# Antibody Fv designs against a bacterial Rho-binding antiterminator

A glutamate on a helix of the bacterial Rho-binding antiterminator lay at the centre of this site, where the heavy and light chains of the starting antibody Fv met. An aspartate sat one turn away, and a stretch of strand ran nearby.

Target sequence: MKIIKTKTLPYKPVSCSFHDELESLAVRQTSVEIIHRVESGDQNCIKSKIKDIITKDGAEFLILENDIQIRLDLIISVDGKELVNYC

Starting Fv: VH: QVQLVESGPALVKPTQTLTLTCSFSGFSLSTSRVRISWIRQPPGKALEWLALIRWDGGTHYSSSLKTRLTISKDTSKSQVVLTMTNMDPVDTATYYCARRPFLTSLTGLRLDLWGRGTLVTVSS VL: QPVLTQPPSASGTPGQRVTISCSGSSSNIAGDYLSWYQQVPGTAPKLLIYGADKRPSGVPDRFSGSKSATSASLAISGLQSEDEADYYCAAVDVDDHYIWVFGGGTKLTVL

This is the structural model for those sequences.
Amino acid sequence: MKIIKTKTLPYKPVSCSFHDELESLAVRQTSVEIIHRVESGDQNCIKSKIKDIITKDGAEFLILENDIQIRLDLIISVDGKELVNYC
Amino acid sequence: QVQLVESGPALVKPTQTLTLTCSFSGFSLSTSRVRISWIRQPPGKALEWLALIRWDGGTHYSSSLKTRLTISKDTSKSQVVLTMTNMDPVDTATYYCARRPFLTSLTGLRLDLWGRGTLVTVSS
Amino acid sequence: QPVLTQPPSASGTPGQRVTISCSGSSSNIAGDYLSWYQQVPGTAPKLLIYGADKRPSGVPDRFSGSKSATSASLAISGLQSEDEADYYCAAVDVDDHYIWVFGGGTKLTVL
Repeated sequence: MKIIKTKTLPYKPVSCSFHDELESLAVRQTSVEIIHRVESGDQNCIKSKIKDIITKDGAEFLILENDIQIRLDLIISVDGKELVNYC
Repeated sequence: QVQLVESGPALVKPTQTLTLTCSFSGFSLSTSRVRISWIRQPPGKALEWLALIRWDGGTHYSSSLKTRLTISKDTSKSQVVLTMTNMDPVDTATYYCARRPFLTSLTGLRLDLWGRGTLVTVSS
Repeated sequence: QPVLTQPPSASGTPGQRVTISCSGSSSNIAGDYLSWYQQVPGTAPKLLIYGADKRPSGVPDRFSGSKSATSASLAISGLQSEDEADYYCAAVDVDDHYIWVFGGGTKLTVL
């Protein structure tokens, strides 16, 4: 069984309302719990402020403290709110 | 040419409903993922944000004016429409529409394009 | 309610450097999100600075911005008569990022 690396999958945009929630958390500088998938397919949990949301090469990323980057479509939940739709 | 143009100018009587149209050209609301805001400026006073509409149809309103405002879009006409009920002389102002562009970073938050403005006078 | 405070007026002579301040509570100026607008009397506002210190294409490099934790400044070097205008700072509300908050404006007079 092959381990699917998440960095090689095509980017799927998140819903506009979820993106707005991430923008709000970033502007408020709220430290939140982020659950996301990593390259191995495993889940990781990090608590951080969102410093920015950027678009790079057609994909969108959270920029966290210490410049940790998470592609938005790999996020499972932020502040207990799950990613529910793709745009 | 990329631009926004407000309808008007307008003269309305107290209690009447104001309808303003922001016509835009040179970009598509839906494909450019922008937001259009309405902002007003009473003579000699500061700018006051009123409402916005997102490219996907989502809307937000000033809390103090929420019961009087409706914002909508007509994508076939490249227009955004603001309706404000129960107009009063204190609402006399220049009304602007303005664009928040697609952001490649939140540090890019800005209103990069403004209409010329339209004077709305409320008087008996 | 967030409030952005600007001096009501500023003045200078041609060639001088003028600064215009913008201050608020620490909770309503996220320094990376502040923008500045020029409004020549009778015209619409025009974007001068965004992200506290970034200049859009077409804005002369004599306009610059800076920030600290609760305040921001617009600087105009090499002042020219055409710079006579009202200047507004703006930020998004920290609790509600789609709401724009504007400063009261600063009337700049070129003597």

All structures, and all verdicts on whether binding rose, fell or held, came from computation and not from experiment. Numbering runs sequentially along each chain and follows no antibody scheme. Binder residues are marked heavy or light.

At the start, heavy R35, R54 and R100 formed salt bridges to the target's acidic pair, D20 and E23. CDR-H3 lay along target D52 to T55, while the light chain covered the helix from E23 to R28. Each design was built on the best one so far, called the template, and compared with it.

## 1. Light V94L

The swap light V94L, in CDR-L3, gave a predicted loss. Valine had rested against target R28, and the longer leucine reached V27 as well. The added contact did not explain the loss, though leucine may have fitted this spot less comfortably. The starting design stayed the template.

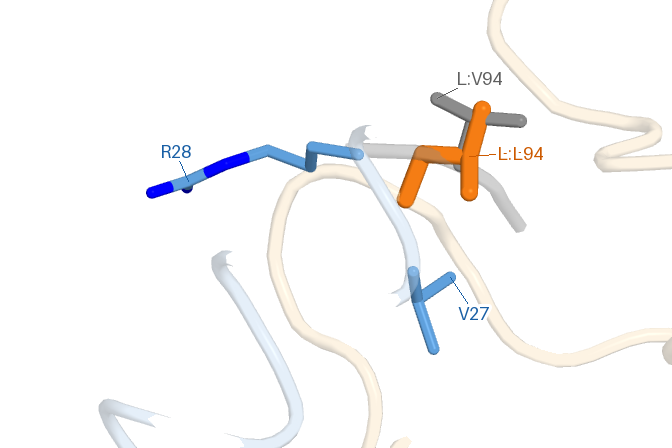
Light V94L beside target V27 and R28, with the old side chain gray, the new one orange and target residues blue. Dashes in these pictures mark polar contacts in a single prediction; a bond that most other predictions lack is treated as absent in the text.

## 2. Heavy S105K and light Y33N

With heavy S105K in CDR-H3 and light Y33N in CDR-L1, computed binding went down sharply. The serine had hydrogen-bonded to target D52, and the tyrosine had covered target V27. The variant could not be placed reliably, so its contacts were unknown. Lysine may have been too long for the serine's place, or asparagine too small and polar to shield the valine. Neither swap was kept.

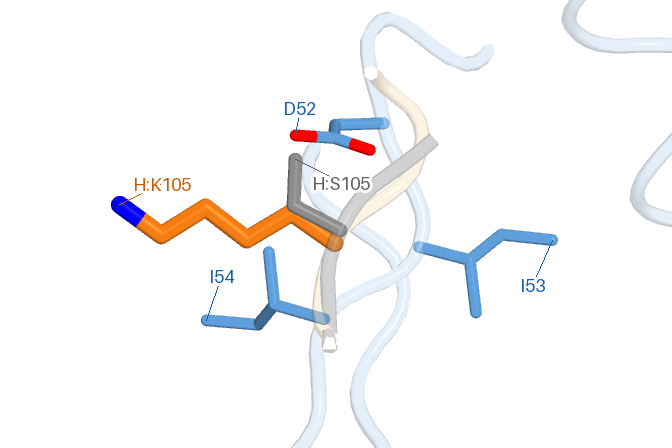
Heavy S105K near target D52, I53 and I54, with the variant overlaid on the earlier pose.

## 3. Heavy H60D

Heavy H60D, in CDR-H2, scored below the template and was dropped. The histidine had only grazed target D20, and the variant's position on the target was uncertain. Repulsion between the new aspartate and D20 was a plausible cause.

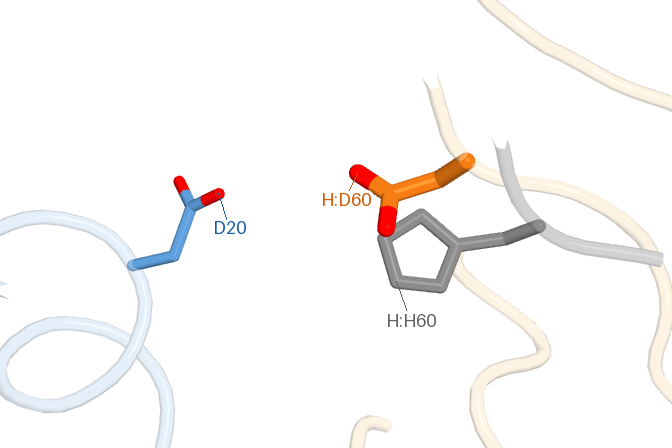
Heavy H60D next to target D20.

## 4. Heavy L106K and T107K

Heavy L106K and T107K, neighbours in CDR-H3, together brought a large predicted loss. The leucine had lain against target E23, D52 and I53, with a backbone hydrogen bond to D52, which the threonine only brushed. No dependable binding arrangement emerged for the variant. Lysines might seem suited to acidic surroundings, but a charge in the leucine's partly enclosed place could have been costly. The effects of the two swaps could not be separated, and both were discarded.

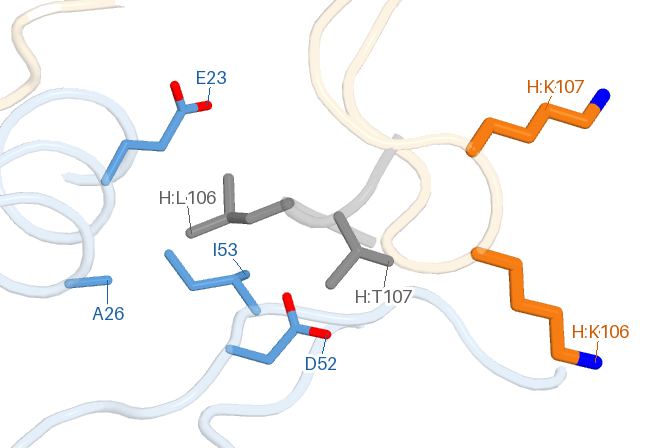
Heavy L106K and T107K with target E23, A26, D52 and I53, the variant superimposed on the earlier pose.

## 5. Light D95S

Light D95S, in CDR-L3, produced a predicted gain. Aspartate and serine alike made only marginal contact with target R28, so the contacts offered no explanation. Shedding a negative charge near a largely acidic site may have helped. This design became the template.

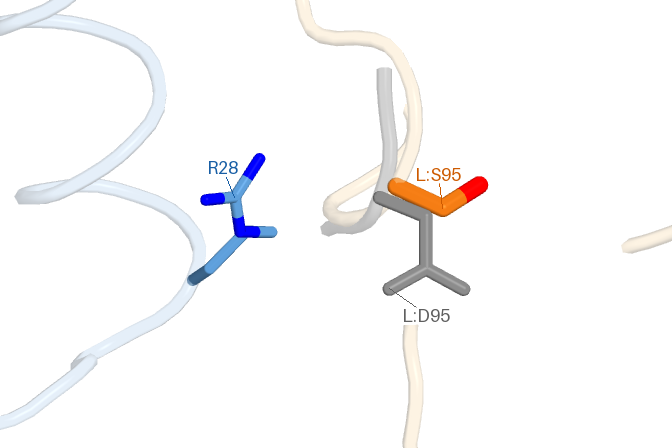
Light D95S near target R28.

## 6. Heavy T104E

After heavy T104E, in CDR-H3, computed binding was essentially unchanged. Glutamate kept the backbone-to-backbone hydrogen bond with target T55 but gave up threonine's packing against that residue, and light V94 lost touch with target V27. The main chain seemed to matter more here than the side chain. The template kept its threonine.

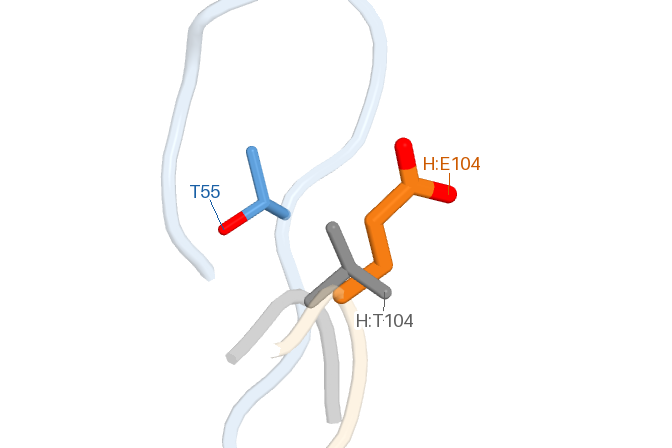
Heavy T104E alongside target T55.

## 7. Heavy D56S and L106M

The modelled interface deteriorated badly with heavy D56S in CDR-H2 and heavy L106M in CDR-H3. In the template, the aspartate had just skimmed target C16, whereas the leucine nestled against E23, D52 and I53. The variant's docking was too uncertain to read. Methionine is hydrophobic but unbranched and flexible, and may have filled the space poorly, although D56S could also have contributed. The pair was set aside.

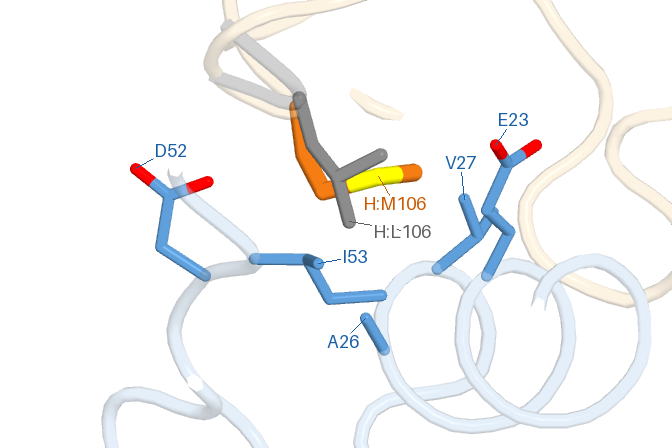
Heavy L106M among target E23, A26, V27, D52 and I53.

## 8. Heavy L106F

Heavy L106F, alone in CDR-H3, scored far below the template. Phenylalanine retained leucine's contacts and extended to target L22 and A26, while heavy F102 picked up target H19. However, heavy T104 lost its backbone hydrogen bond to target T55, and light V94 came off V27. The larger ring probably shifted the loop out of its fit with the strand, at a cost that extra packing could not repay. Leucine stayed.

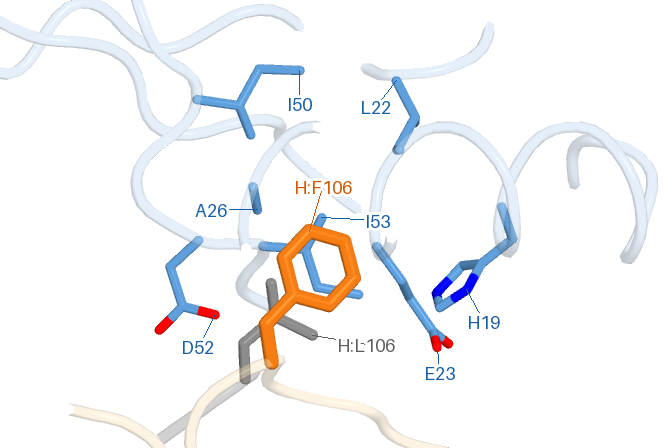
Heavy L106F surrounded by target H19, L22, E23, A26, I50, D52 and I53.

## 9. Light H97T

The modelled interaction got weaker with light H97T, in CDR-L3. Histidine had spanned target D20, E23, S24 and V27 and hydrogen-bonded to E23. Threonine reached only S24 and V27, and neighbouring light Y98 lost its hydrogen bond to D20. The shorter side chain apparently could not serve the acidic part of the helix, and the swap was rejected.

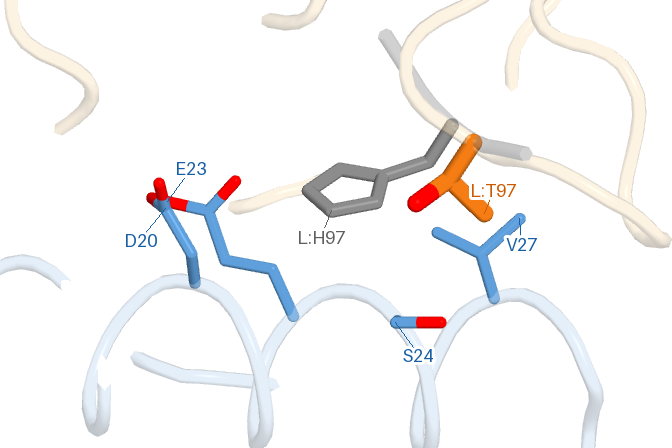
Light H97T facing target D20, E23, S24 and V27.

## 10. Heavy R33N

Heavy R33N, in CDR-H1, sent computed binding steeply down. Arginine had leaned on target H19 and formed a salt bridge with target E60. Asparagine, short and neutral, hardly reached H19 and made no bridge, and the hydrogen bond from light H97 to target E23 also vanished. Both length and charge appeared to count, and the arginine was retained.

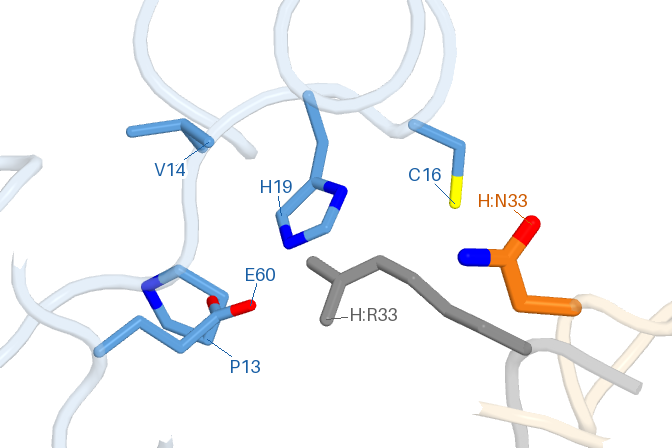
Heavy R33N with target P13, V14, C16, H19 and E60.

## 11. Heavy R54W and light S95N

Combining heavy R54W in CDR-H2 with light S95N in CDR-L3 led to a predicted loss. Tryptophan touched target C16 and D20 and hydrogen-bonded to D20, but could not reproduce arginine's salt bridge there. The asparagine gained a backbone hydrogen bond to target S24, where serine had merely grazed R28, and heavy L106 lost its packing with target D52. The missing charge pair was a likely cause, though neither swap was tested alone. The template was unchanged.

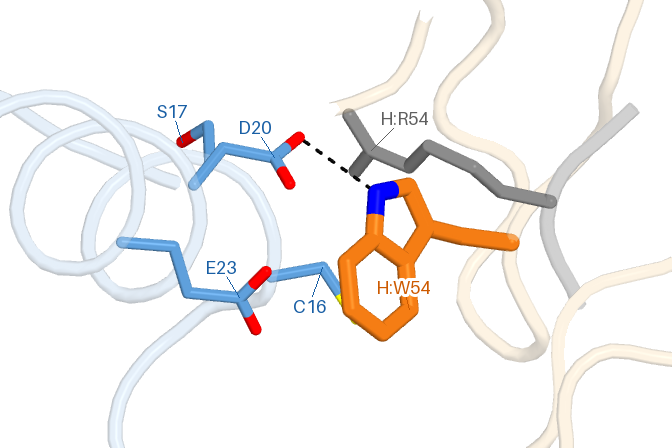
Heavy R54W near target C16, S17, D20 and E23.

## 12. Heavy W55R

With heavy W55R, in CDR-H2, the modelled interface improved. Arginine lay against target C16 and C87 just as tryptophan had, so the contact changes were elsewhere. Heavy R33 gained a hydrogen bond to the backbone of target V14, heavy R54 reached C16 and light V94 met R28, while heavy L106 lost its packing with D52. Arginine's long stem may have preserved the cysteine contacts while letting nearby residues settle, and its charge may have suited the acidic site. The swap was carried forward.

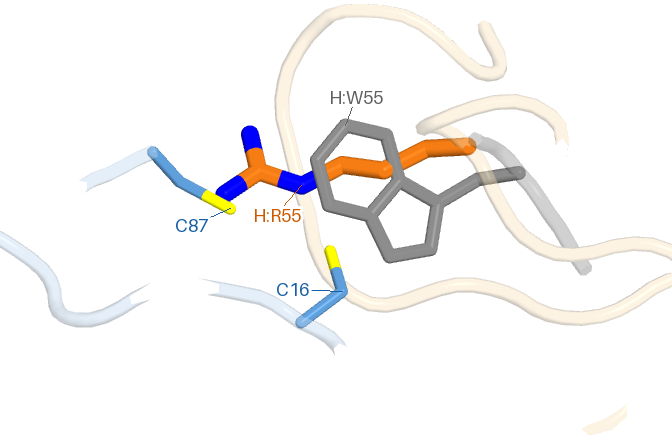
Heavy W55R against target C16 and C87.

## 13. Heavy T31D and T107R

The modelled interaction got stronger with heavy T31D in CDR-H1 and heavy T107R in CDR-H3. Heavy position 31 had no persistent target contact before or after. Where T107 had only brushed target D52, arginine rested on it, made a backbone hydrogen bond with it, and hydrogen-bonded to the backbone of target K51. This fuller hold on the strand was the more visible explanation, but the pairing left the credit unassigned. Both swaps entered the template.

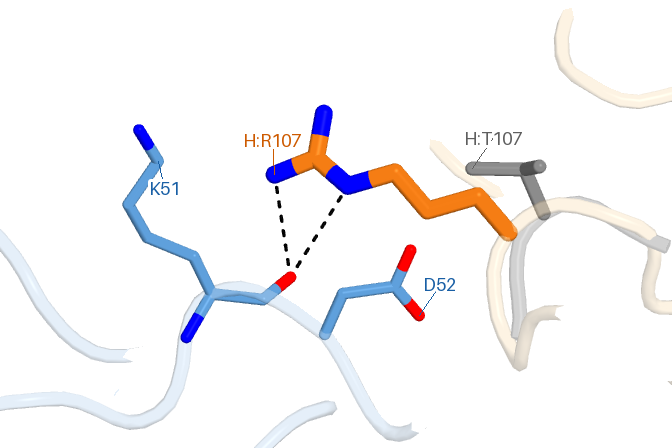
Heavy T107R beside target K51 and D52.

## 14. Heavy L106H and light S95D

Heavy L106H in CDR-H3 and light S95D in CDR-L3 together scored far below the template. Leucine had contacted target E23 and I53 and made backbone hydrogen bonds to D52 and I53, but histidine held no lasting contact. Light position 95 stayed at the fringe of target R28.

The interface also rearranged. Heavy F102 moved from target T55 to H19, heavy R107 lost its packing with D52, and light H97 left D20. Heavy L103 gained a backbone hydrogen bond to E23, and heavy D56 came close to the like-charged D20. The polar ring probably unseated CDR-H3, although S95D also reversed an earlier predicted gain. Neither swap was adopted.

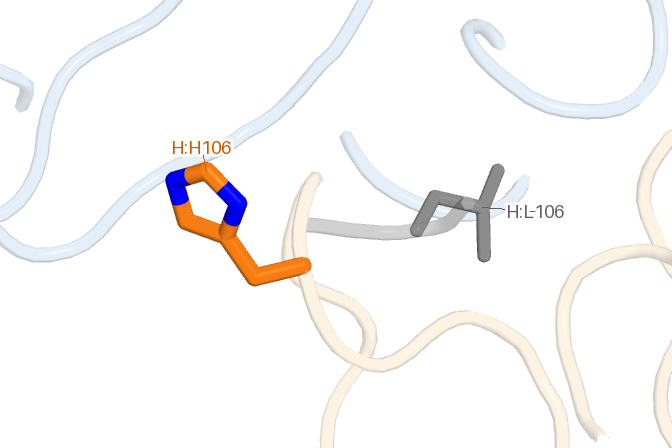
Heavy L106H, with the old binder overlaid on the new pose and no target residue near enough to draw.

## 15. Heavy L103F

Computed binding went down with heavy L103F, in CDR-H3. Leucine had scarcely met target T55, whereas phenylalanine contacted H19 and I53 and made a backbone hydrogen bond to T55. In exchange, heavy F102 lost its contact with T55 and heavy S105 its hydrogen bond to D52. The ring seemed to gain its contacts by disturbing its neighbours, and it was not kept.

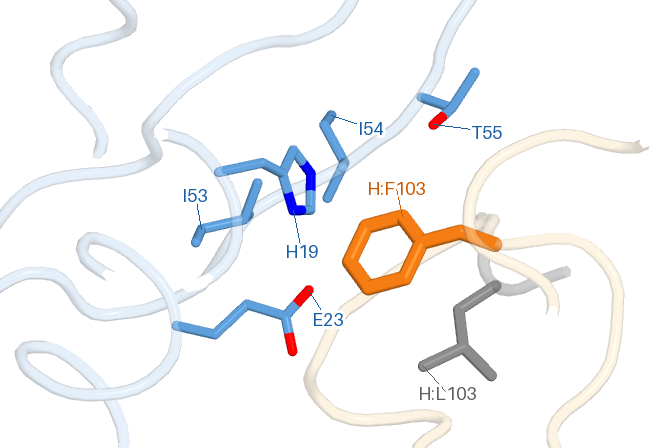
Heavy L103F among target H19, E23, I53, I54 and T55.

## The resulting Fv

Design 13 was the best overall, carrying light D95S and heavy T31D, W55R and T107R. It scored far above the starting design, and its interface was predicted with confidence.

Final Fv: VH: QVQLVESGPALVKPTQTLTLTCSFSGFSLSDSRVRISWIRQPPGKALEWLALIRRDGGTHYSSSLKTRLTISKDTSKSQVVLTMTNMDPVDTATYYCARRPFLTSLRGLRLDLWGRGTLVTVSS VL: QPVLTQPPSASGTPGQRVTISCSGSSSNIAGDYLSWYQQVPGTAPKLLIYGADKRPSGVPDRFSGSKSATSASLAISGLQSEDEADYYCAAVDVSDHYIWVFGGGTKLTVL

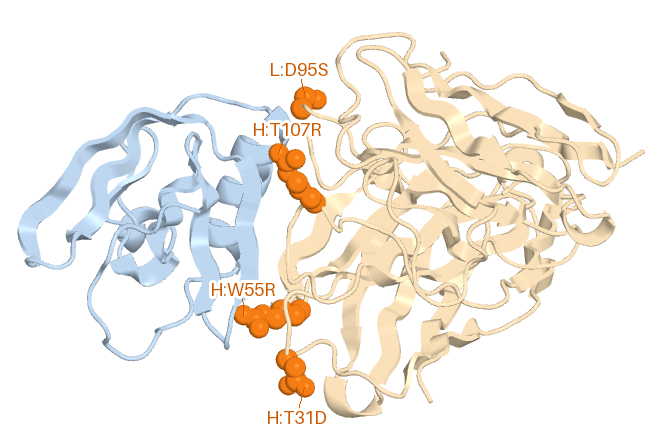
The whole final complex, with the target pale blue, the binder pale orange and side chains that differ from the start as orange spheres.

## What the predictions favored

The predictions favored long, positive side chains facing the target's acids: heavy R33 at E60, and heavy R35, R54 and R100 around D20 and E23, although R35 and R100 were never varied. Arginine also suited heavy 55, and appeared at heavy 107 in a successful pair. On the helix, light H97 and Y98 supplied hydrogen bonds, while light Y33 and V92 covered V27. Serine was preferred to aspartate at light 95.

Along the target strand, the models favored an undisturbed CDR-H3, with backbone hydrogen bonds to D52, I53 and T55, heavy S105 bonded to D52, and leucine at heavy 106. Every design replacing that leucine suffered a large predicted loss, though only phenylalanine was tested alone. Heavy 104 tolerated glutamate.

The changes to avoid were shortening heavy R33 or light H97, placing an acid at heavy 60 near D20, and adding bulk at heavy 103, heavy 106 or light 94, where extra contacts came with weaker predicted binding.